Client: The target is a group II intron maturase family protein from Clostridia, possibly a single domain of it: MDFSFYTKENEVRIRIHEKSIKRFKEKVREITNRNKGISMENRIKRLNQITTGWVNYFGLADAKSIMKTLDEWIRRRLRACIWKQWKKIKTKHDNLVKLGVEEQKAWEYANTRKGYWRISNSPILNKTLTNKYFESIGYKSLSQRYLIVHNS

My starting design is this 91-residue minibinder: MDLKDELLEKLFEVAEDHPEIVGDTEQMKIDLYNYKKDKSKKNIKRLIKILEKIQEKLDDILEDDPDNKEVRQAADMIEKIMKELDKELKQ

Co-folded model of the target and the binder:
Amino acid sequence: MDFSFYTKENEVRIRIHEKSIKRFKEKVREITNRNKGISMENRIKRLNQITTGWVNYFGLADAKSIMKTLDEWIRRRLRACIWKQWKKIKTKHDNLVKLGVEEQKAWEYANTRKGYWRISNSPILNKTLTNKYFESIGYKSLSQRYLIVHNS
Amino acid sequence: MDLKDELLEKLFEVAEDHPEIVGDTEQMKIDLYNYKKDKSKKNIKRLIKILEKIQEKLDDILEDDPDNKEVRQAADMIEKIMKELDKELKQ
């Protein structure tokens, strides 16, 4: 079952079924697995194919909130991948400086022993690896696509 | 009790609900014993490496269960211990 039903203001409405969301997340987890040795470029290409198709299919459902939540979750997973790909302290430092972080702060964060998931939601990575950053490297927002499809 | 021993005990408790960390927790027990016996750079690096592996698995648990206090505590302890071990490598 791809959809579920609920009643709001005496109207029957449809949502994306929980099982479909779970299956979608598993596909995204595979593509955004930080232990896979694929380039961020190829990762984004594969991800966009999966997400665009899924959003197009479910565009009729009441799903604005879940699309936003999935975008935030996916971008966080990508931040974890990027942090792992930077690998060395100097590389992390240099990239943070390129993204506008003050020199001393960039060293402080580059030396962290926080795990990839914990650092991926830190203030430093939220301020540097922003929604605009991901757009610039080709990430296609589920929320933006959903609004186009849903309102067509 | 030493922080590394406290972490090991905590990890075995976490493993009761998360069997995916059992193997790495057992390996940490071995690597911690070797480190205490001989604090060479080789053994420090081995301990750091297994702690990094465990940390990644704890991160996966926290992604699905962000309010798990026991796993958060273990993650905090790992961060602190690896910072301490990093300092030892510089000596």
């Amino acid at each position: 079952m791809d959809f579920s039903f609920y009643t709001k203001e005496n109207e029957v409405r449809i949502r994306i079924h929980e099982k479909s969301i779970k299956r979608f997340k598993e596909k995204v987890r595979e593509i955004t697995n930080r232990n896979k040795g694929i380039s961020m470029e190829n990762r984004i290409k594969r991800l966009n194919q999966i997400t665009t198709g899924w959003v197009n299919y479910f565009g009729l459902a009441d799903a604005k909130s879940i699309m936003k939540t999935l975008d935030e979750w996916i971008r966080r997973r990508l931040r974890a991948c990027i942090w792992k790909q930077w690998k060395k302290i100097k590389t992390k430092h240099d990239n943070l400086v390129k993204l506008g972080v003050e020199e001393q702060k960039a060293w402080e964060y580059a030396n962290t022993r926080k795990g990839y998931w914990r650092i991926s939601n830190s203030p430093i990575l939220n301020k540097t690896l922003t929604n605009k950053y991901f757009e610039s490297i080709g990430y296609k927002s589920l929320s933006q696509r959903y609004l186009i499809v849903h309102n067509s | 009790m030493d922080l590394k021993d406290e972490l090991l005990e905590k990890l075995f408790e976490v493993a009761e609900d998360h069997p995916e960390i059992v193997g790495d927790t057992e390996q940490m027990k071995i690597d911690l014993y070797n480190y205490k016996k001989d604090k060479s750079k080789k053994n420090i690096k081995r301990l750091i490496k297994i702690l990094e592996k465990i940390q990644e698995k704890l991160d996966d648990i926290l992604e699905d269960d962000p309010d798990n206090k026991e796993v958060r505590q273990a993650a905090d302890m790992i961060e602190k211990i690896m910072k301490e071990l990093d300092k030892e490598l510089k000596q």

What is the site like?

Consultant: It is rich in positive charge. The target's helices supply Arg29, Trp73, Arg77, Ala80, Lys84 and Tyr116 to Arg118, and its loops supply Asn33 to Asn35 and Thr112 to Gly115. The binder meets them with helices 3 and 4, largely through acidic side chains. Every structure and outcome here is computed, not measured. Each step is compared with the template, the best design so far.

Client: The first step combines E52D, Q55H, D60L and K83D. The binder's Glu52, Gln55 and Lys83 all contact the target's Arg113, and Asp60 pairs with its Arg34. What happens?

Consultant: The calculation strongly disfavors the set. Asp52 and Asp83 hardly reach Arg113, His55 rests on the target's Lys114, and Leu60 only brushes its Arg34 and Asn35. Losing two salt bridges and a backbone hydrogen bond probably outweighs the new pairings elsewhere, though no single edit can be blamed.

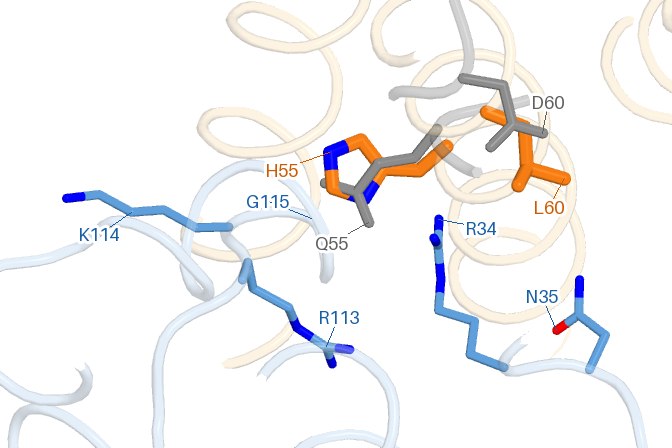
Q55H and D60L near the target's Arg34 and Arg113 to Gly115, with old side chains gray, new ones orange and target residues blue. Each close-up shows one of several predicted models, with close polar atoms joined by dashes; the description keeps to bonds found in a majority of the models.

Client: What about D59F alone? Asp59, in helix 3, hydrogen-bonds to the backbone of the target's Tyr116 and Trp117.

Consultant: It is a large predicted loss, with no reliable placement of the binder. A phenyl ring cannot make those bonds, which may anchor the starting pose.

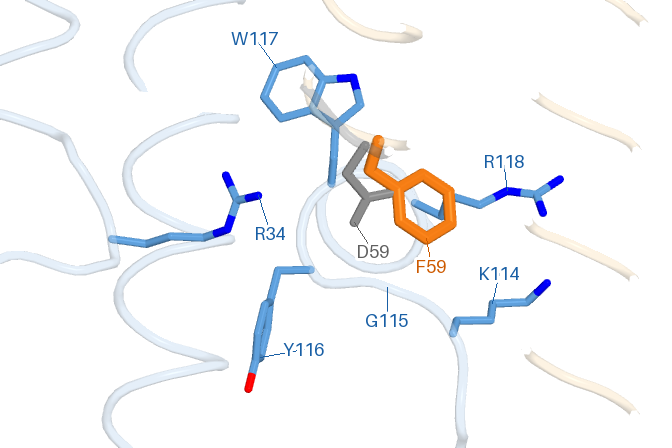
D59F laid onto the earlier pose, near the target's Gly115, Tyr116 and Trp117.

Client: Suppose D59F comes with Q55D, D60I and E79M. Gln55 bonds to the backbone of the target's Arg113, Asp60 pairs with its Arg34, and Glu79 with its Lys114 and Arg118.

Consultant: This combination is favored by the calculation and becomes the template. The pose shifts. Phe59 lies against the target's Ala80, Tyr116, Trp117 and Ser120, Ile60 against Arg29, and Met79 along Lys114 to Tyr116, while Asp55 takes over pairing with Arg34. Nonpolar packing seems to replace several polar contacts. The ring evidently needs some of these companions, but which ones is unresolved.

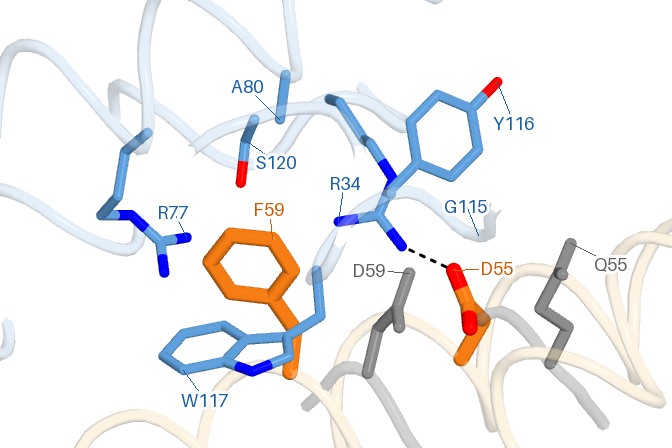
D59F and Q55D with the target's Arg34, Ala80, Tyr116, Trp117 and Ser120.

Client: And R72N? Arg72, in helix 4, lies against the target's Arg118.

Consultant: That brings a predicted gain and is carried forward. Asn72 touches the same residue, so the likely benefit is removing a positive charge from beside another.

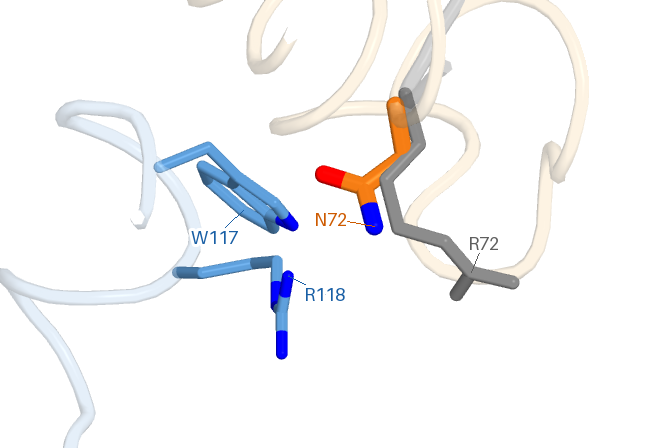
R72N beside the target's Trp117 and Arg118.

Client: Next is K83M. In this template, Lys83 hydrogen-bonds to the backbone of the target's Thr112.

Consultant: The calculation favors it, so Met83 joins the template. It gives up that bond and rests on the target's Arg113. Arginine has a hydrocarbon stem that methionine can plausibly cover without lysine's charge repulsion.

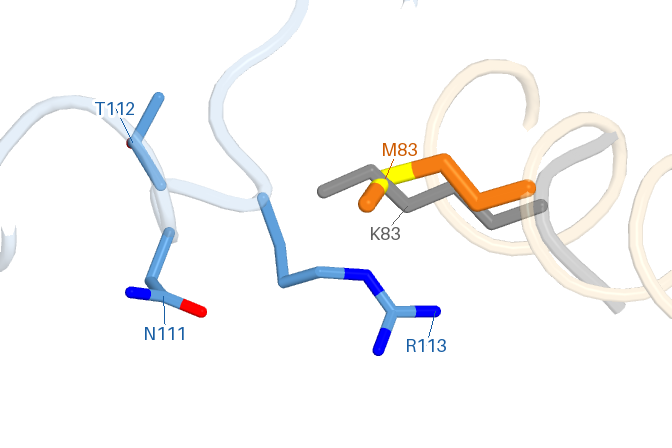
K83M near the target's Asn111, Thr112 and Arg113.

Client: How does D76T fare? Asp76, in helix 4, bonds to the backbone of the target's Gly115 and pairs with its Arg118.

Consultant: The predicted loss is large, and no dependable pose emerges. Threonine is uncharged and branches close to the backbone, so it probably cannot do both of aspartate's jobs.

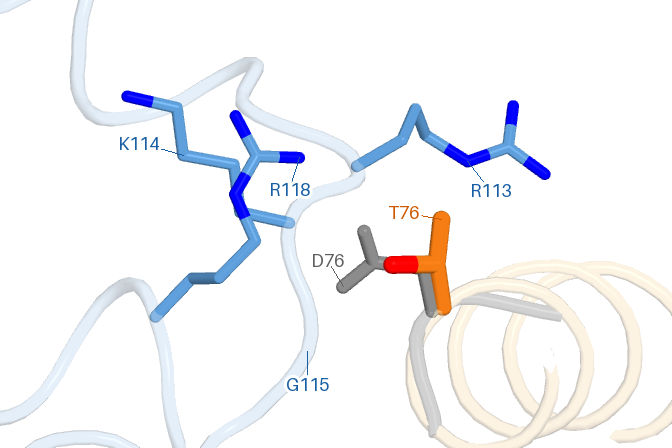
D76T laid onto the earlier pose, near the target's Gly115 and Arg118.

Client: Take F59D, E63Q, M79E and M83E together. Phe59 sits on the target's Ala80, Tyr116 and Trp117, and the methionines cover its Arg113 to Tyr116. Glu63 pairs with its Arg29 and Arg77 and bonds to Trp73.

Consultant: They are heavily disfavored by the calculation, leaving the binder's position uncertain. Three nonpolar side chains and a doubly paired charge go at once, and extra acids apparently cannot compensate, even on this basic surface.

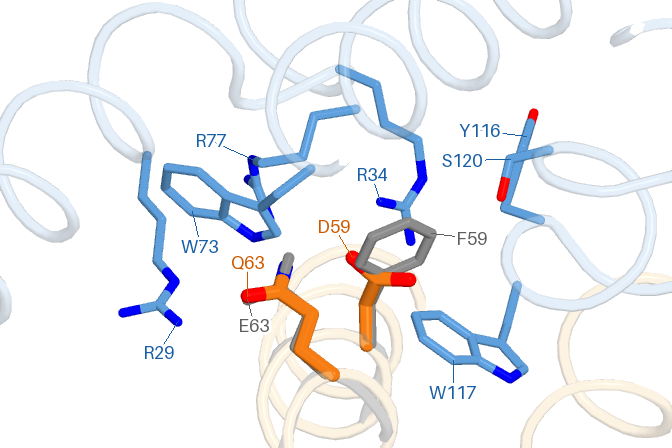
F59D and E63Q laid onto the earlier pose, with the target's Arg29, Trp73, Arg77, Tyr116 and Trp117.

Client: What of E56L, I60A, A75P and E84D? Glu56 pairs with the target's Arg34 and Arg77, and Ile60 leans on its Arg29. Ala75 and Glu84 only graze its Gly115 and Arg113, respectively.

Consultant: A large predicted loss follows, without a trustworthy pose. Leucine cannot form salt bridges, alanine offers less packing, and proline may distort helix 4. Any of these could contribute.

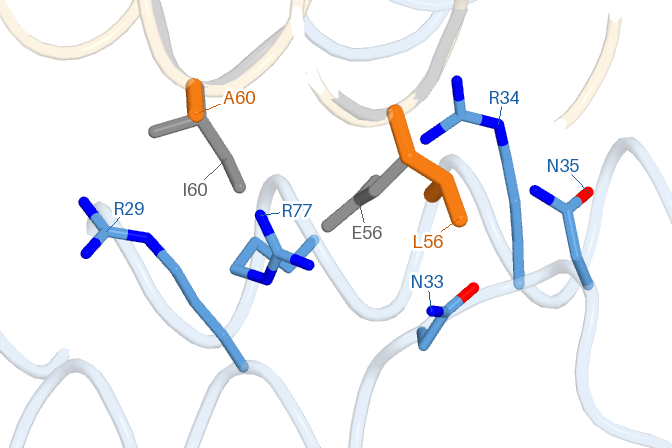
E56L and I60A laid onto the earlier pose, near the target's Arg29, Arg34 and Arg77.

Client: Then F59R, replacing the ring that sits on the target's Ala80, Tyr116 and Trp117?

Consultant: The calculation disfavors it sharply. The binder adopts a different pose, with Arg59 hydrogen-bonding to the target's Asn111 and the backbone of Thr112, close to the like charge of Arg113. A cation seems ill suited to the ring's old seat among basic residues.

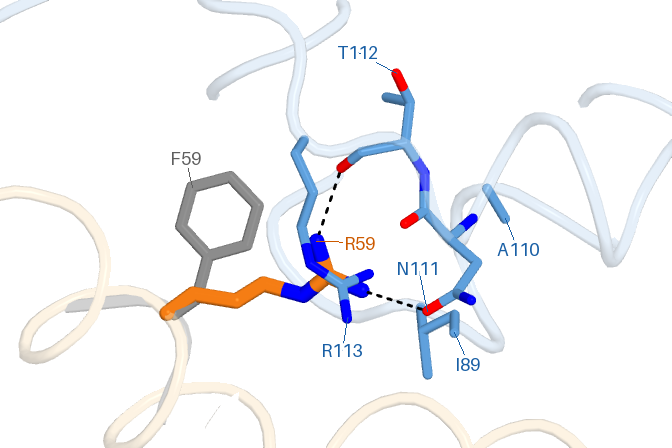
F59R near the target's Asn111, Thr112 and Arg113, with the old binder laid onto the new pose.

Client: Consider E26F, F59S, I60D and M79E. Glu26, in helix 2, has no consistent contact. Phe59, Ile60 and Met79 pack around the target's Trp117, Arg29 and Lys114, respectively.

Consultant: This is a large predicted loss, and the pose shifts. Ser59 bonds to the backbone of the target's Tyr116, Asp60 pairs with its Arg34 and Glu79 with its Lys114, while Phe26 makes no regular contact. These polar links resemble the starting ones and appear to be worth less than the packing they replace.

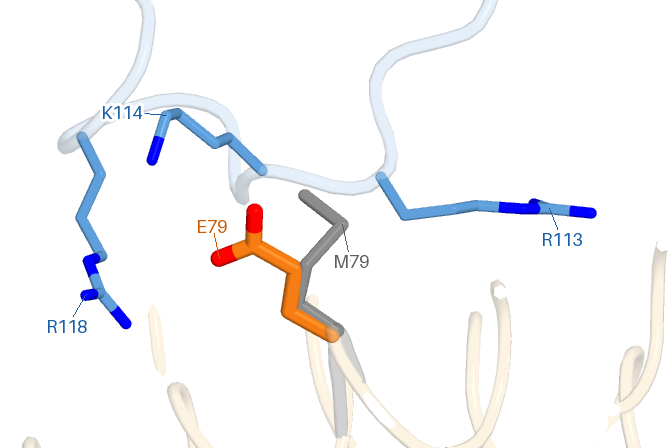
M79E with the target's Arg113, Lys114 and Arg118, the old binder laid onto the new pose.

Client: How about E52D, F59D, N72D and M79E? Glu52 contacts the target's Asn35 and pairs with its Lys84, Asn72 touches its Arg118, and Phe59 and Met79 flank its Tyr116.

Consultant: The set is strongly disfavored by the calculation, and no pose is convincing. Losing the ring and the methionine is a plausible cause, so this says little about either Asp52 or Asp72 alone.

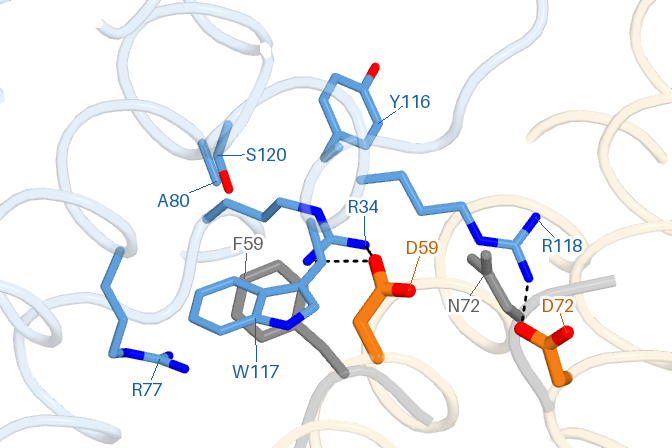
F59D and N72D with the target's Ala80, Tyr116, Trp117 and Arg118.

Client: And K53M? Lys53, in helix 3, just skims the target's Asn35.

Consultant: The prediction is essentially unchanged, and the template keeps Lys53. Met53 also skims Asn35, which suggests this position is too peripheral to matter much.

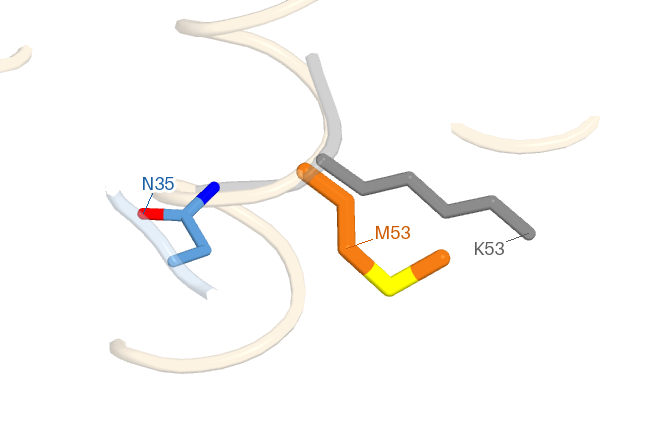
K53M beside the target's Asn35.

Client: What does F59D do by itself, taking the ring off the target's Ala80, Tyr116 and Trp117?

Consultant: It produces a large predicted loss. Asp59 regains its backbone bonds to the target's Tyr116 and Trp117 and pairs with its Arg34. The pose shifts, however, and the binder's Glu52 leaves the target's Asn35 and Lys84 for Arg113. This isolates position 59: aspartate is preferred in the starting design, but phenylalanine in this template, probably because its packing holds the newer pose.

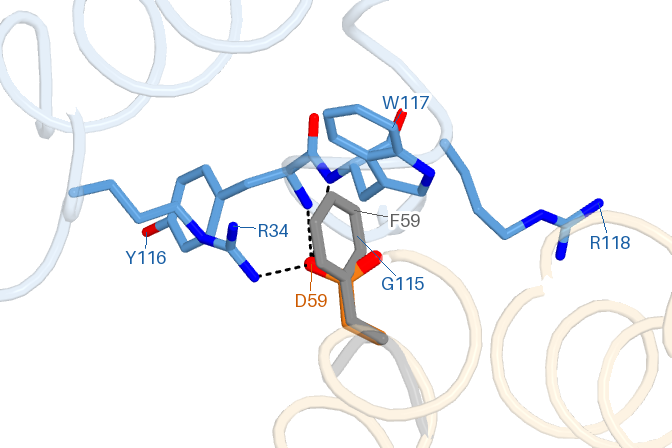
F59D with the target's Arg34, Tyr116 and Trp117, the old binder laid onto the new pose.

Client: Next, E56K. Glu56, in helix 3, touches the target's Asn33 and pairs with its Arg34 and Arg77.

Consultant: The calculation disfavors that. Lys56 makes only glancing contact with the target's Asn33 to Asn35, and the binder's Glu52 and Asp55 lose backbone hydrogen bonds to that loop. Reversing the charge likely turns attraction into repulsion and loosens the neighbors too.

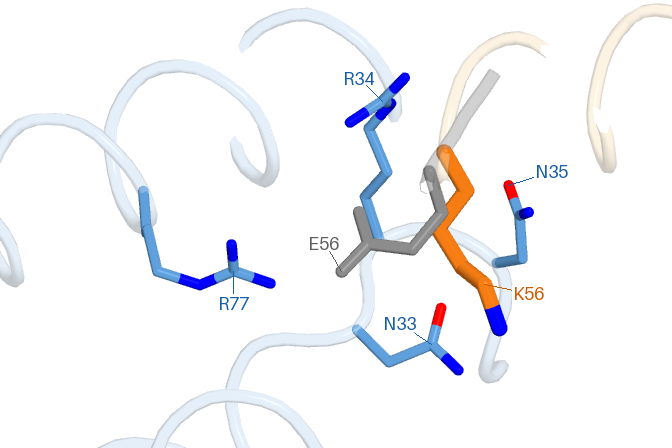
E56K near the target's Asn33, Arg34, Asn35 and Arg77.

Client: And E84G? Glu84, in helix 4, scarcely touches the target's Arg113.

Consultant: There is no clear predicted gain or loss, so Glu84 stays. Gly84 has no lasting contact, and there was apparently little to lose.

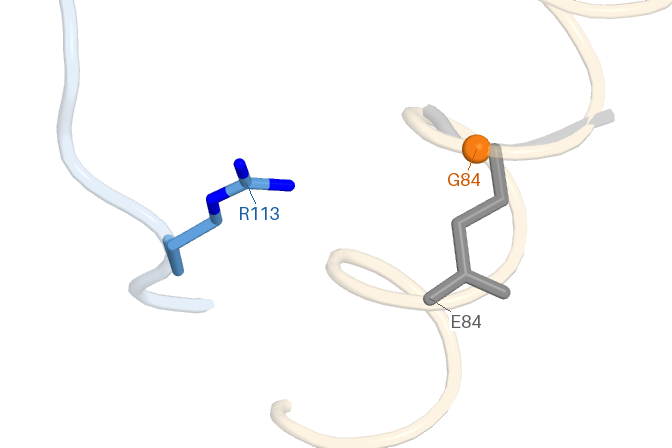
E84G near the target's Arg113.

Client: Which design comes out best overall?

Consultant: The template carrying Q55D, D59F, D60I, R72N, E79M and K83M. It is a large predicted gain over the start, with a confidently modelled interface. Its sequence is: MDLKDELLEKLFEVAEDHPEIVGDTEQMKIDLYNYKKDKSKKNIKRLIKILEKIDEKLFIILEDDPDNKEVNQAADMIMKIMMELDKELKQ

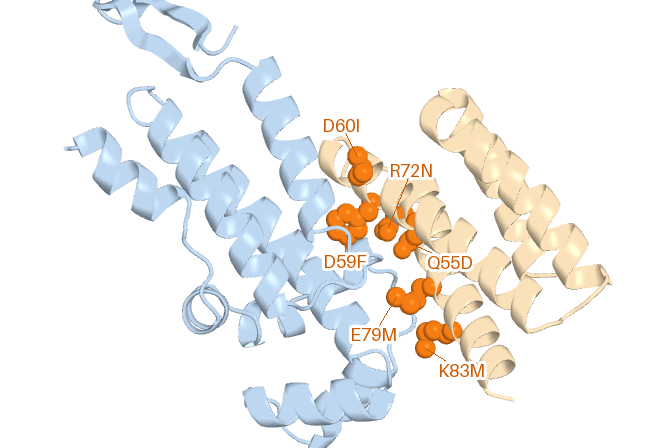
The whole final complex, with the target pale blue, the binder pale orange and side chains that differ from the start as orange spheres.

Client: So what does this target want from a binder?

Consultant: The predictions favor nonpolar packing surrounded by well-placed acids. The binder's Phe59 covers the target's Ala80, Tyr116 and Trp117, but pays off only in the shifted pose reached with Asp55, Ile60 and Met79. Methionines at 79 and 83 follow the target's Arg113 to Tyr116, and neutral asparagine at 72 is preferred to arginine beside its Arg118.

Among the binder's acids, single edits support Asp76, facing the target's Gly115 and Arg118, and Glu56, facing its Arg34 and Arg77. Glu52, Asp55 and Glu63 also form modelled salt bridges, but change only in groups. Binder positions 53 and 84 look tolerant.

The predictions argue against positive charges at 56, 59, 72 and 83, against threonine at 76, and against trading the established nonpolar patch for acids just because the target is basic.